A binder at this site has to cover a patch of mixed chemistry. Greasy side chains lie across a helix and the neighbouring strands, close to a histidine and to acidic groups that are costly to shield from water without a polar partner. The target is a putative Se/S carrier protein-like domain-containing protein from Clostridiaceae, and the binder is a nanobody.

Target sequence: MSLYILFPNHSNGMLMENILIENNIKYTISPTPRELSICCGISIIINKEDRQLVEELIEEESNLKIEGIHELKKKRKKFINI

Starting nanobody: QVQLVESGGGLVQVGGSLRLSCVVSGSVFNIIFMGWYRQAPGKRREMVADIQSDGNTVYAGSVKGRFTISRDNAKKTSYLQMNNVKPEDTGVYYCRLFADDDYWGQGTQVTVSS

In silico complex, binder last:
């Protein structure tokens, strides 16, 4: 199971990514899974072991807004589109 | 296969201008955004600018008003116009394309000299 961080817009996703980079936290950027969002955009996948640290970082950053953190089974890609 | 090739880097004087280009080769569908990142020696890579599929842009605060990102969909190219450059703009600039996967170029060096 993977933790998906969702965002209200693109800018918050980019801010979260920068925070993760600055704190050397492993993550994967992913298109938002269809079951989690009406609007498209990016989501960020983190390891469950980092949840508490990431939640603390989110609370410390006053300019960061998230839609939530969701636990999902990571799906495989169907095919290589390229 | 998808490749991103940056060009336009080099030496530029403080206060000068430089234009970076990133050409995408290969087939990519459903592009979410293209962006520019930079990394100075001994520092972590940081976002400089990105341009979303709808044309909206995001800039790092340190470059707002000085840098402009744009794209030419017909040429599959993104551009970073760097104006009024400062010594802190020195670094390797990387092109990024996010779609089904996260693609990065190999980088182009920008060096700001006084």
């Amino acid at each position: 199971m993977s933790l998906y961080i969702l965002f209200p817009n693109h800018s918050n996703g980019m801010l979260m990514e920068n925070i993760l980079i600055e704190n050397n936290i492993k993550y994967t950027i992913s298109p938002t899974p269809r079951e989690l969002s009406i609007c498209c955009g990016i989501s960020i996948i983190i390891n469950k072991e980092d949840r508490q640290l990431v939640e603390e970082l989110i609370e410390e950053e006053s300019n960061l807004k998230i839609e939530g953190i969701h636990e999902l089974k990571k799906k495989r890609k169907k095919f290589i589109n390229i | 296969q998808v490749q991103l090739v940056e060009s336009g880097g080099g030496l530029v004087q403080v206060g000068g201008s430089l234009r970076l280009s990133c050409v995408v080769s290969g087939s990519v569908f459903n592009i979410i955004f293209m962006g520019w990142y930079r990394q100075a020696p001994g520092k972590r890579r940081e976002m400089v600018a990105d341009i979303q599929s709808d044309g909206n842009t995001v800039y790092a605060g340190s470059v707002k008003g000085r840098f402009t990102i744009s794209r030419d969909n017909a040429k599959k190219t993104s551009y970073l116009q760097m104006n009024n450059v400062k010594p802190e703009d020195t670094g390797v600039y990387y092109c990024r394309l996010f779609a089904d996967d996260d693609y990065w170029g190999q980088g182009t060096q920008v060096t700001v000299s006084s």

Residues are numbered sequentially along each chain, without an antibody numbering scheme. All structures and binding effects here are computed estimates that only experiments could confirm.

At the start, the binder's CDR2 faces the target's helical His10, Ser11 and Met14, while CDR3 lies over the strand residues Ile29, Ser30, Pro31 and Ile42. Phe33 of CDR1 spans both regions. The binder's Tyr37 and Arg96 meet the target's Glu17, and its Arg44 reaches Ile21 and Glu22. Each mutant is built from and compared with the template, meaning the best design so far.

Q: Give a verdict on I31M, in CDR1: is predicted binding tighter, looser or the same?

A: Looser. The binder's Ile31 has no steady contact with the target, and with methionine there the mutant cannot be placed reliably. No contact of the old side chain explains the drop, and the starting design remains the template.

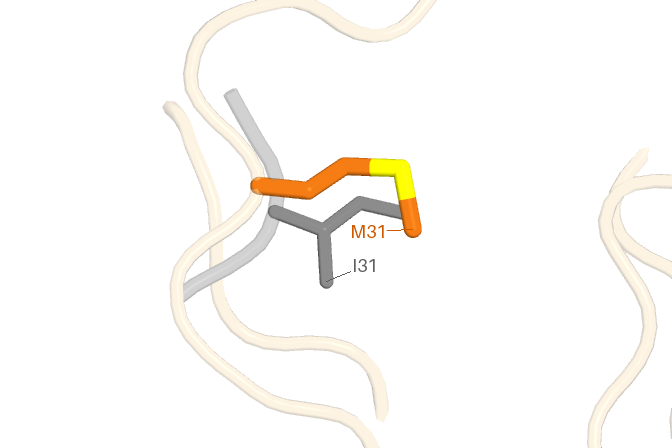
Close-up of I31M, with the old side chain gray and the new one orange; target residues, blue in these views, are too distant to appear here. Each close-up shows one of several predicted models, with close polar atoms joined by dashes; a bond that most other predictions lack is treated as absent in the text.

Q: Judge the Q52P mutant, in CDR2: does predicted binding drop?

A: No, it climbs. The binder's Gln52 rests against the target's His10, and proline keeps that contact, while the framework residue Met47 gains one with the target's Met14. Proline offers a compact nonpolar ring and restricts the backbone, so it may hold the loop in a shape that suits the histidine. Q52P joins the template.

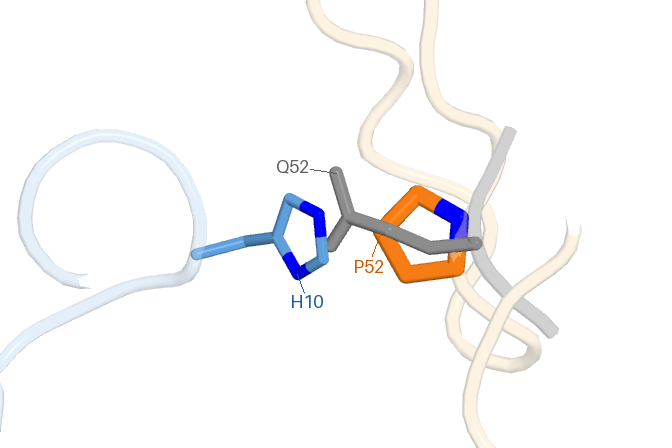
Q52P beside the target's His10.

Q: Predict the outcome of F98I, in CDR3, on complex formation.

A: Complex formation is predicted to be strongly disfavoured. The binder's Phe98 covers the target's Ile29, Ser30, Pro31 and Ile42, whereas the isoleucine mutant finds no dependable binding position. Both side chains are hydrophobic, so greasiness alone seems insufficient. Isoleucine branches right next to the backbone, which may put its bulk in the wrong place. Phe98 stays.

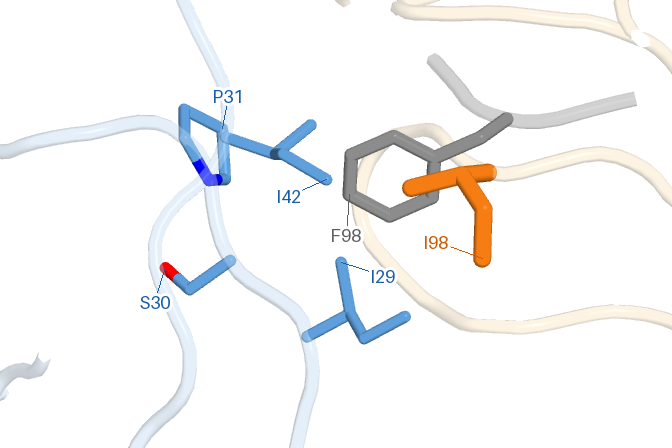
F98I with the target's Ile29, Ser30, Pro31 and Ile42.

Q: Does F98E leave predicted binding unchanged?

A: No, it goes far down. The phenylalanine's packing against the target's strands gives way to an uncertain complex. Glutamate would bring a charge onto a largely nonpolar surface, probably giving up its water with little in return. The template again keeps Phe98.

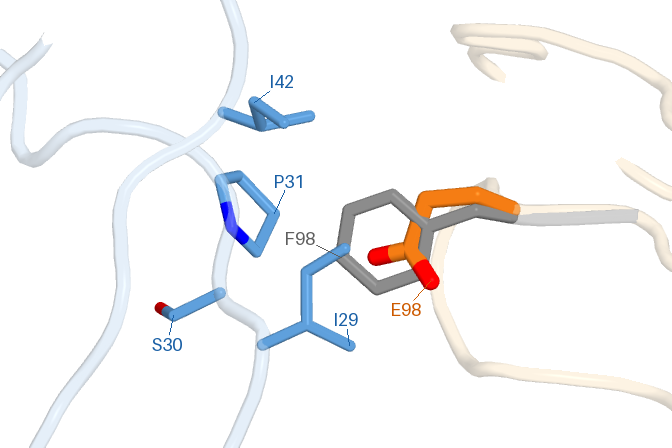
F98E laid onto the template's pose, near the target's Ile29, Ser30, Pro31 and Ile42.

Q: What is the verdict on F98L: tighter, looser or the same?

A: Tighter, by prediction. Leucine touches the target's Ile29, Ser30, Pro31 and Ile42 just as phenylalanine does, although the binder's Arg44 loses contact with the target's Glu22. An aromatic ring is evidently dispensable here. Leucine branches one carbon farther out than isoleucine, as phenylalanine does, and its smaller end may sit more snugly. F98L is carried forward alongside Q52P.

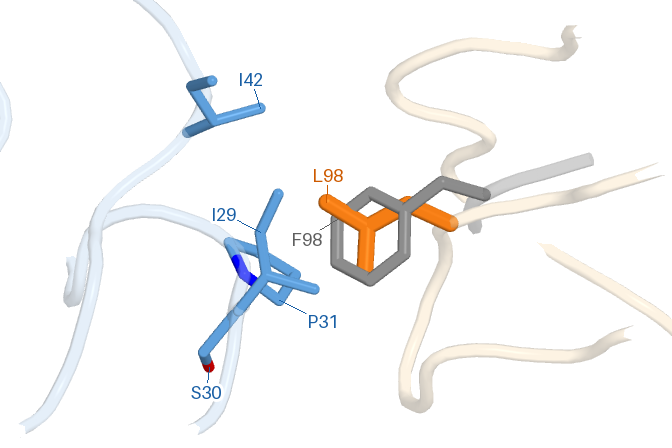
F98L against the target's Ile29, Ser30, Pro31 and Ile42.

Q: Judge L98P: does predicted binding to the target drop?

A: Yes, it drops steeply. Leucine reaches across the target's strand patch, but with proline no convincing arrangement of the two proteins emerges. The ring folds back onto its own backbone, so it probably falls short of the patch and may also bend CDR3. What suits binder position 52 does not transfer to 98, and leucine is retained.

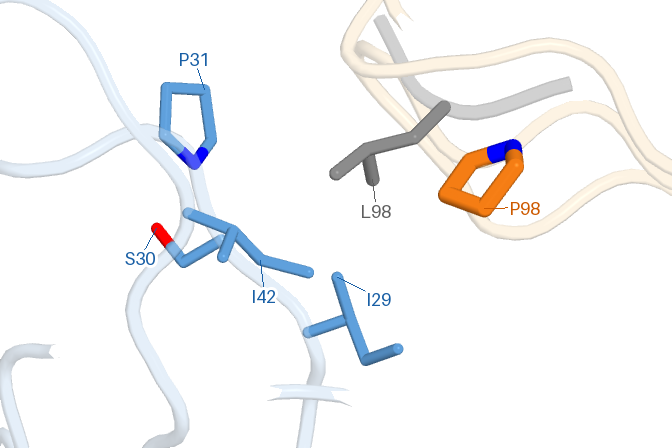
L98P with the target's Ile29, Ser30, Pro31 and Ile42.

Q: What is the predicted effect of L98R on complex formation?

A: It is strongly disfavoured. Leucine's contacts around the target's Ile29 and Ile42 are replaced by no well-defined interface. Arginine is long and ends in a charged group that needs water or polar partners. Since glutamate also fares badly, this spot appears to reject charge of either sign. Leu98 stays.

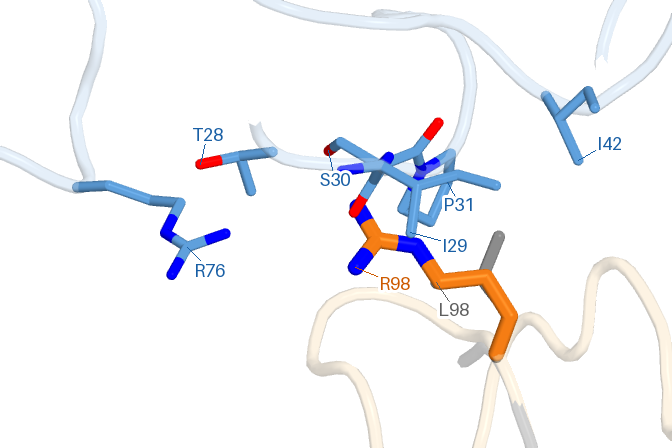
L98R laid onto the template's pose, among the target's Thr28, Ile29, Ser30, Pro31, Ile42 and Arg76.

Q: Is binding expected to be unchanged by L98M?

A: No, it goes down. Methionine still lies against the target's Ile29, Ser30 and Pro31, but it misses Ile42. Its flexible, unbranched chain seems to cover only part of the surface that leucine's forked tip spans. The penalty is milder than for charge or proline, but the template keeps leucine.

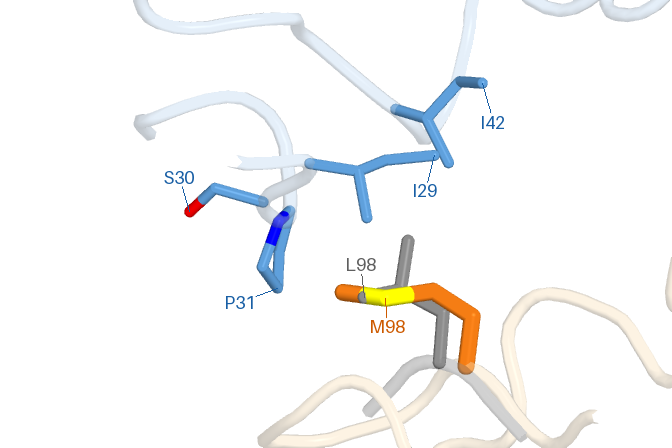
L98M with the target's Ile29, Ser30, Pro31 and Ile42.

Q: Give a verdict on F33Y+D50Y+P52G, across CDR1 and CDR2: tighter, looser or the same?

A: Much looser in the prediction. In the template, the binder's Phe33 touches the target's His10, Met14, Ile29 and Ile42, Asp50 hydrogen-bonds to His10, and Pro52 leans on that same histidine. The mutant has no trustworthy pose. It adds a hydroxyl at a greasy contact, swaps a small acid for a large ring and loosens the loop, all at once. Any of these could contribute, and none is kept.

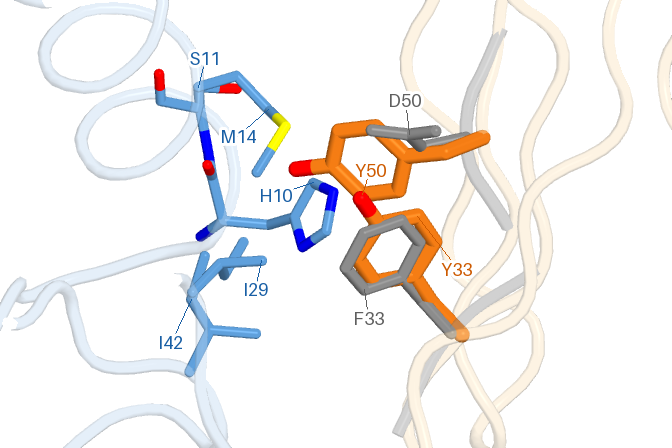
F33Y and D50Y laid onto the template's pose, near the target's His10, Ser11, Met14, Ile29 and Ile42.

Q: Judge the D102E mutant, in CDR3: is binding predicted to drop?

A: Yes, it drops. Like the binder's Asp102, glutamate touches the target's Ile29 and holds a negative charge near the target's Glu17. Elsewhere, the binder's Tyr37 gains a hydrogen bond to Glu17, Asp50 meets Met14 and Val58 meets Ser11, while Ile32 loses the target's Gly41. Added contacts therefore do not guarantee a better design. The longer acid may fit less well, though the contacts leave the cause unclear. Asp102 stays.

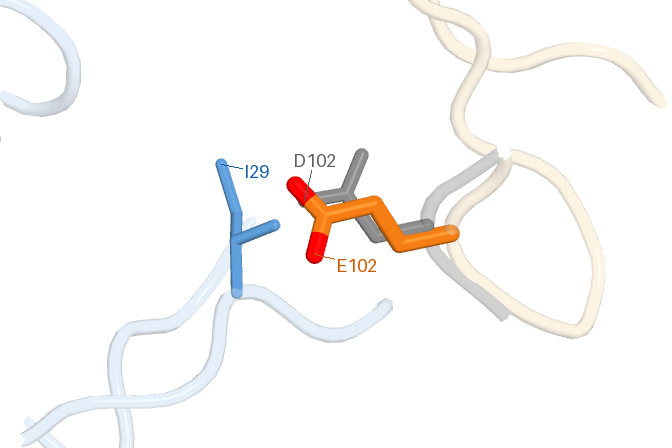
D102E beside the target's Ile29.

Q: Predict how F29D+D101R+Y103R, in CDR1 and CDR3, affects complex formation.

A: Complex formation is predicted to be favoured. None of these binder positions touches the target steadily, before or after mutation, so direct contacts do not explain the gain. Two aromatic side chains become charged and the binder grows more positive overall, which might influence loop shape or longer-range electrostatics. No single mutation can be credited, and all three enter the template.

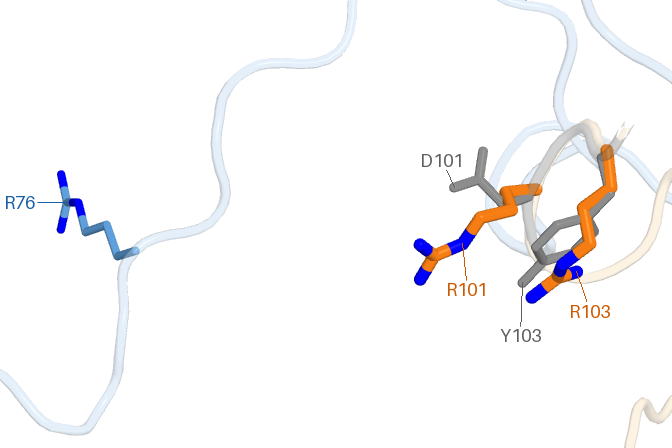
D101R and Y103R, with the target's Arg76.

Q: Does D102F leave predicted binding unchanged?

A: No, it falls sharply. The binder's Asp102 touches the target's Ile29 and sits near Glu17, so removing the like charge and adding a greasy ring might look attractive. Yet the mutant settles into no clear position on the target. Since the longer glutamate also loses ground, space may be limited here, or aspartate may help to shape CDR3. It remains in the template.

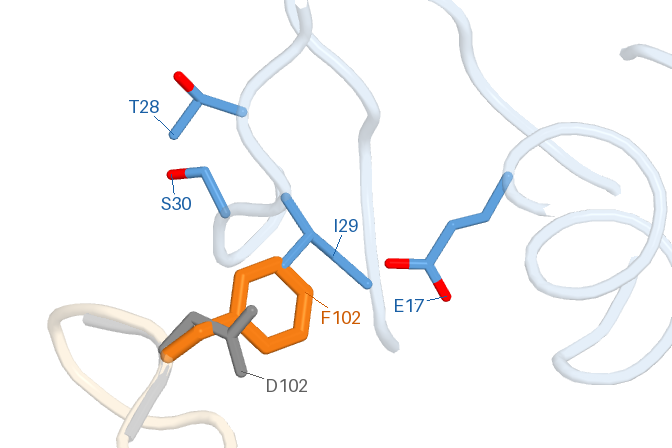
D102F laid onto the template's pose, near the target's Glu17, Thr28, Ile29 and Ser30.

Q: Give a verdict on I31M in the current template: tighter, looser or the same?

A: About the same, as predicted. Neither isoleucine nor methionine at this CDR1 position makes a steady contact with the target. The same mutation is unfavourable in the starting design, so its effect appears to depend on the surrounding sequence. It brings no benefit in either setting, and Ile31 stays.

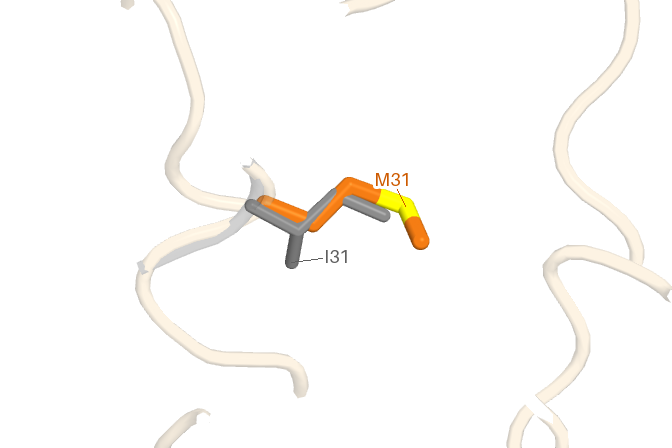
Close-up of I31M, with no target residue near enough to draw.

Q: Judge N56S, in CDR2: does predicted binding drop?

A: No, it holds roughly steady. The binder's Asn56 has no lasting contact with the target, and serine only grazes the target's His10. Exchanging small polar side chains at the rim probably changes little about what is buried. The mutation is not adopted.

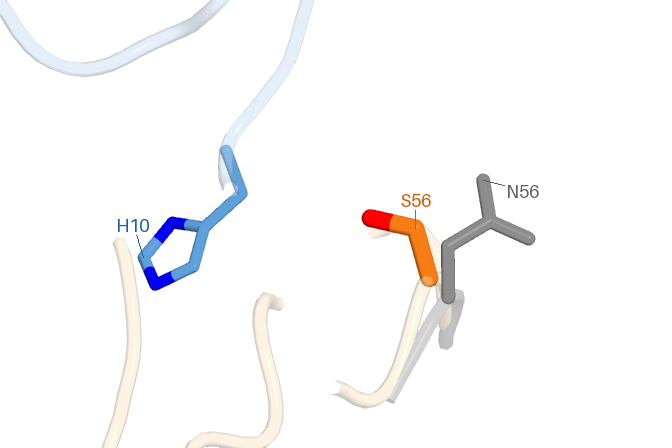
N56S near the target's His10.

Q: Predict the outcome of A99N, in CDR3, on complex formation.

A: It is predicted to leave complex formation essentially unaffected. Alanine and asparagine both just brush the target's Pro31. Although this binder position adjoins the sensitive Leu98, it seems exposed enough to accept a polar amide without cost or reward. The template keeps Ala99.

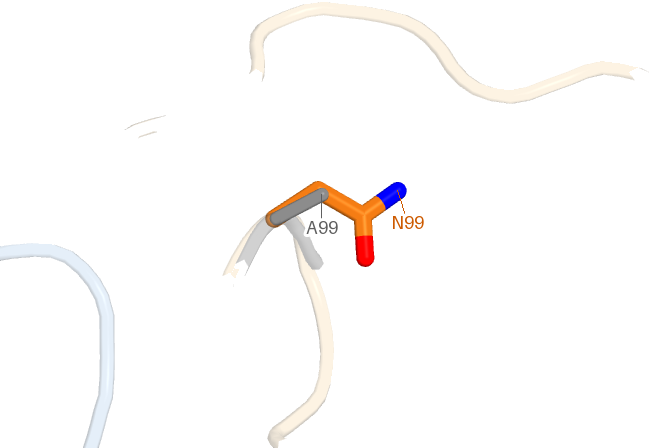
Close-up of A99N, with no target residue close enough to be shown.

Q: Does R96K+L98H+D102T, all in CDR3, leave predicted binding unchanged?

A: No, it goes down a long way. The template's Arg96 forms a salt bridge with the target's Glu17, Leu98 covers the strand patch, and both Arg96 and Asp102 touch the target's Ile29. The mutant's placement is unresolved. Lysine keeps the charge but lacks arginine's broad hydrogen-bonding end, histidine brings polarity to a greasy spot, and threonine branches near the backbone. Their effects cannot be separated, and the template is unaltered.

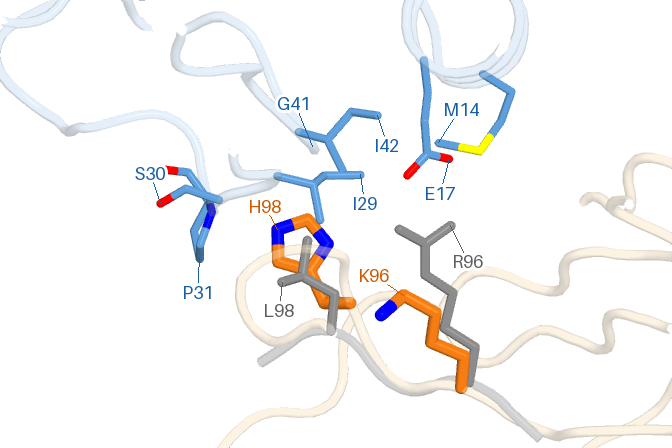
R96K and L98H laid onto the template's pose, near the target's Met14, Glu17, Ile29, Pro31 and Ile42.

Q: What is the verdict on I32V+F33L+D100F, in CDR1 and CDR3: tighter, looser or the same?

A: Far looser, by prediction. The binder's Ile32 lies against the target's Pro31 and Gly41, Phe33 links His10 to Ile29 and Ile42, and Asp100 skims Pro31. No reliable complex is found for the mutant. Shrinking both CDR1 side chains could leave a gap, and the new ring in CDR3 could disturb that loop, but the blame cannot be assigned. None of the mutations is carried forward.

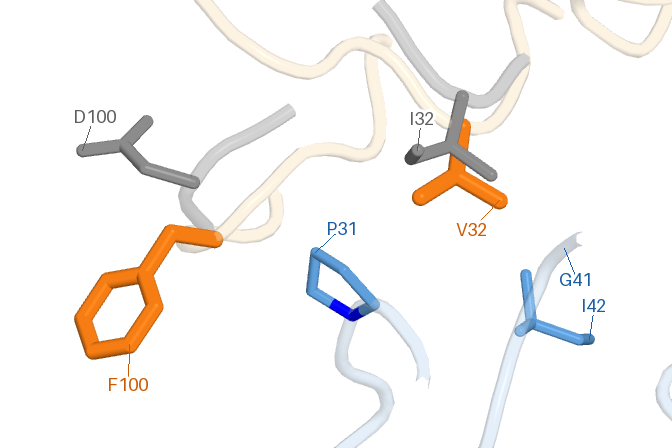
I32V and D100F laid onto the template's pose, near the target's Pro31, Gly41 and Ile42.

Q: Judge D50Y on its own: does predicted binding drop?

A: Yes, heavily. The binder's Asp50 touches and hydrogen-bonds to the target's His10, whereas tyrosine lies against Met14 instead. The binder's Phe33 also loses His10, and Ile32 loses the target's Gly41. The bulky ring appears to cost a polar anchor and unsettle the nearby packing. This mutation might be enough to account for the loss with F33Y+D50Y+P52G, though that does not clear the other two. Asp50 stays.

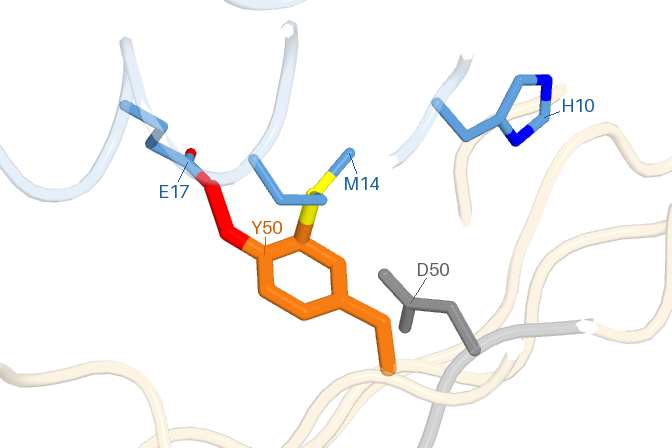
D50Y with the target's His10, Met14 and Glu17.

The best design overall carries F29D+Q52P+F98L+D101R+Y103R. It is predicted to bind far better than the starting nanobody, and its modelled interface is moderately confident.

Final nanobody: QVQLVESGGGLVQVGGSLRLSCVVSGSVDNIIFMGWYRQAPGKRREMVADIPSDGNTVYAGSVKGRFTISRDNAKKTSYLQMNNVKPEDTGVYYCRLLADRDRWGQGTQVTVSS

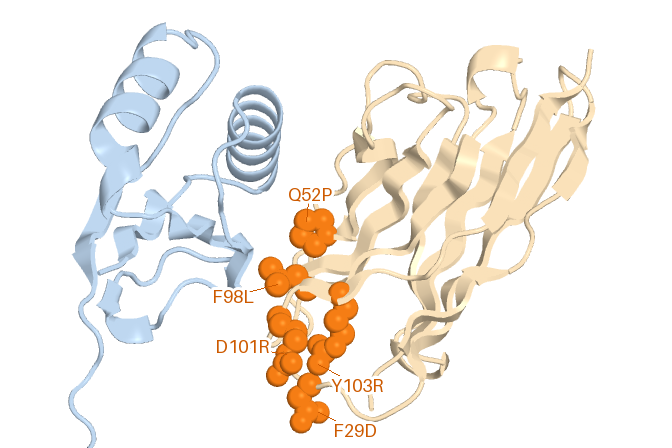
The whole final complex, with the target pale blue, the binder pale orange and the side chains that differ from the start as orange spheres.

For this target, the predictions favour a well-fitted hydrophobic centre with polar anchors beside it. Over the target's Ile29, Ser30, Pro31 and Ile42, binder position 98 does best with leucine. Phenylalanine and methionine are poorer, while isoleucine, proline and charged residues are best avoided. Around the target's His10, the predictions favour a small hydrogen-bonding aspartate at binder position 50, where tyrosine is costly, and a compact proline at 52.

The binder's Ile32 and Phe33 supply further nonpolar packing, and its Arg96 pairs with the target's Glu17. They look worth preserving, although they are only ever changed together with other residues. At binder position 102, aspartate is preferred to the larger glutamate and phenylalanine despite the nearby like charge. Away from the main contacts, Asp29, Arg101 and Arg103 are favoured as a set for reasons that remain unclear, while the substitutions tried at 31, 56 and 99 offer no predicted gain.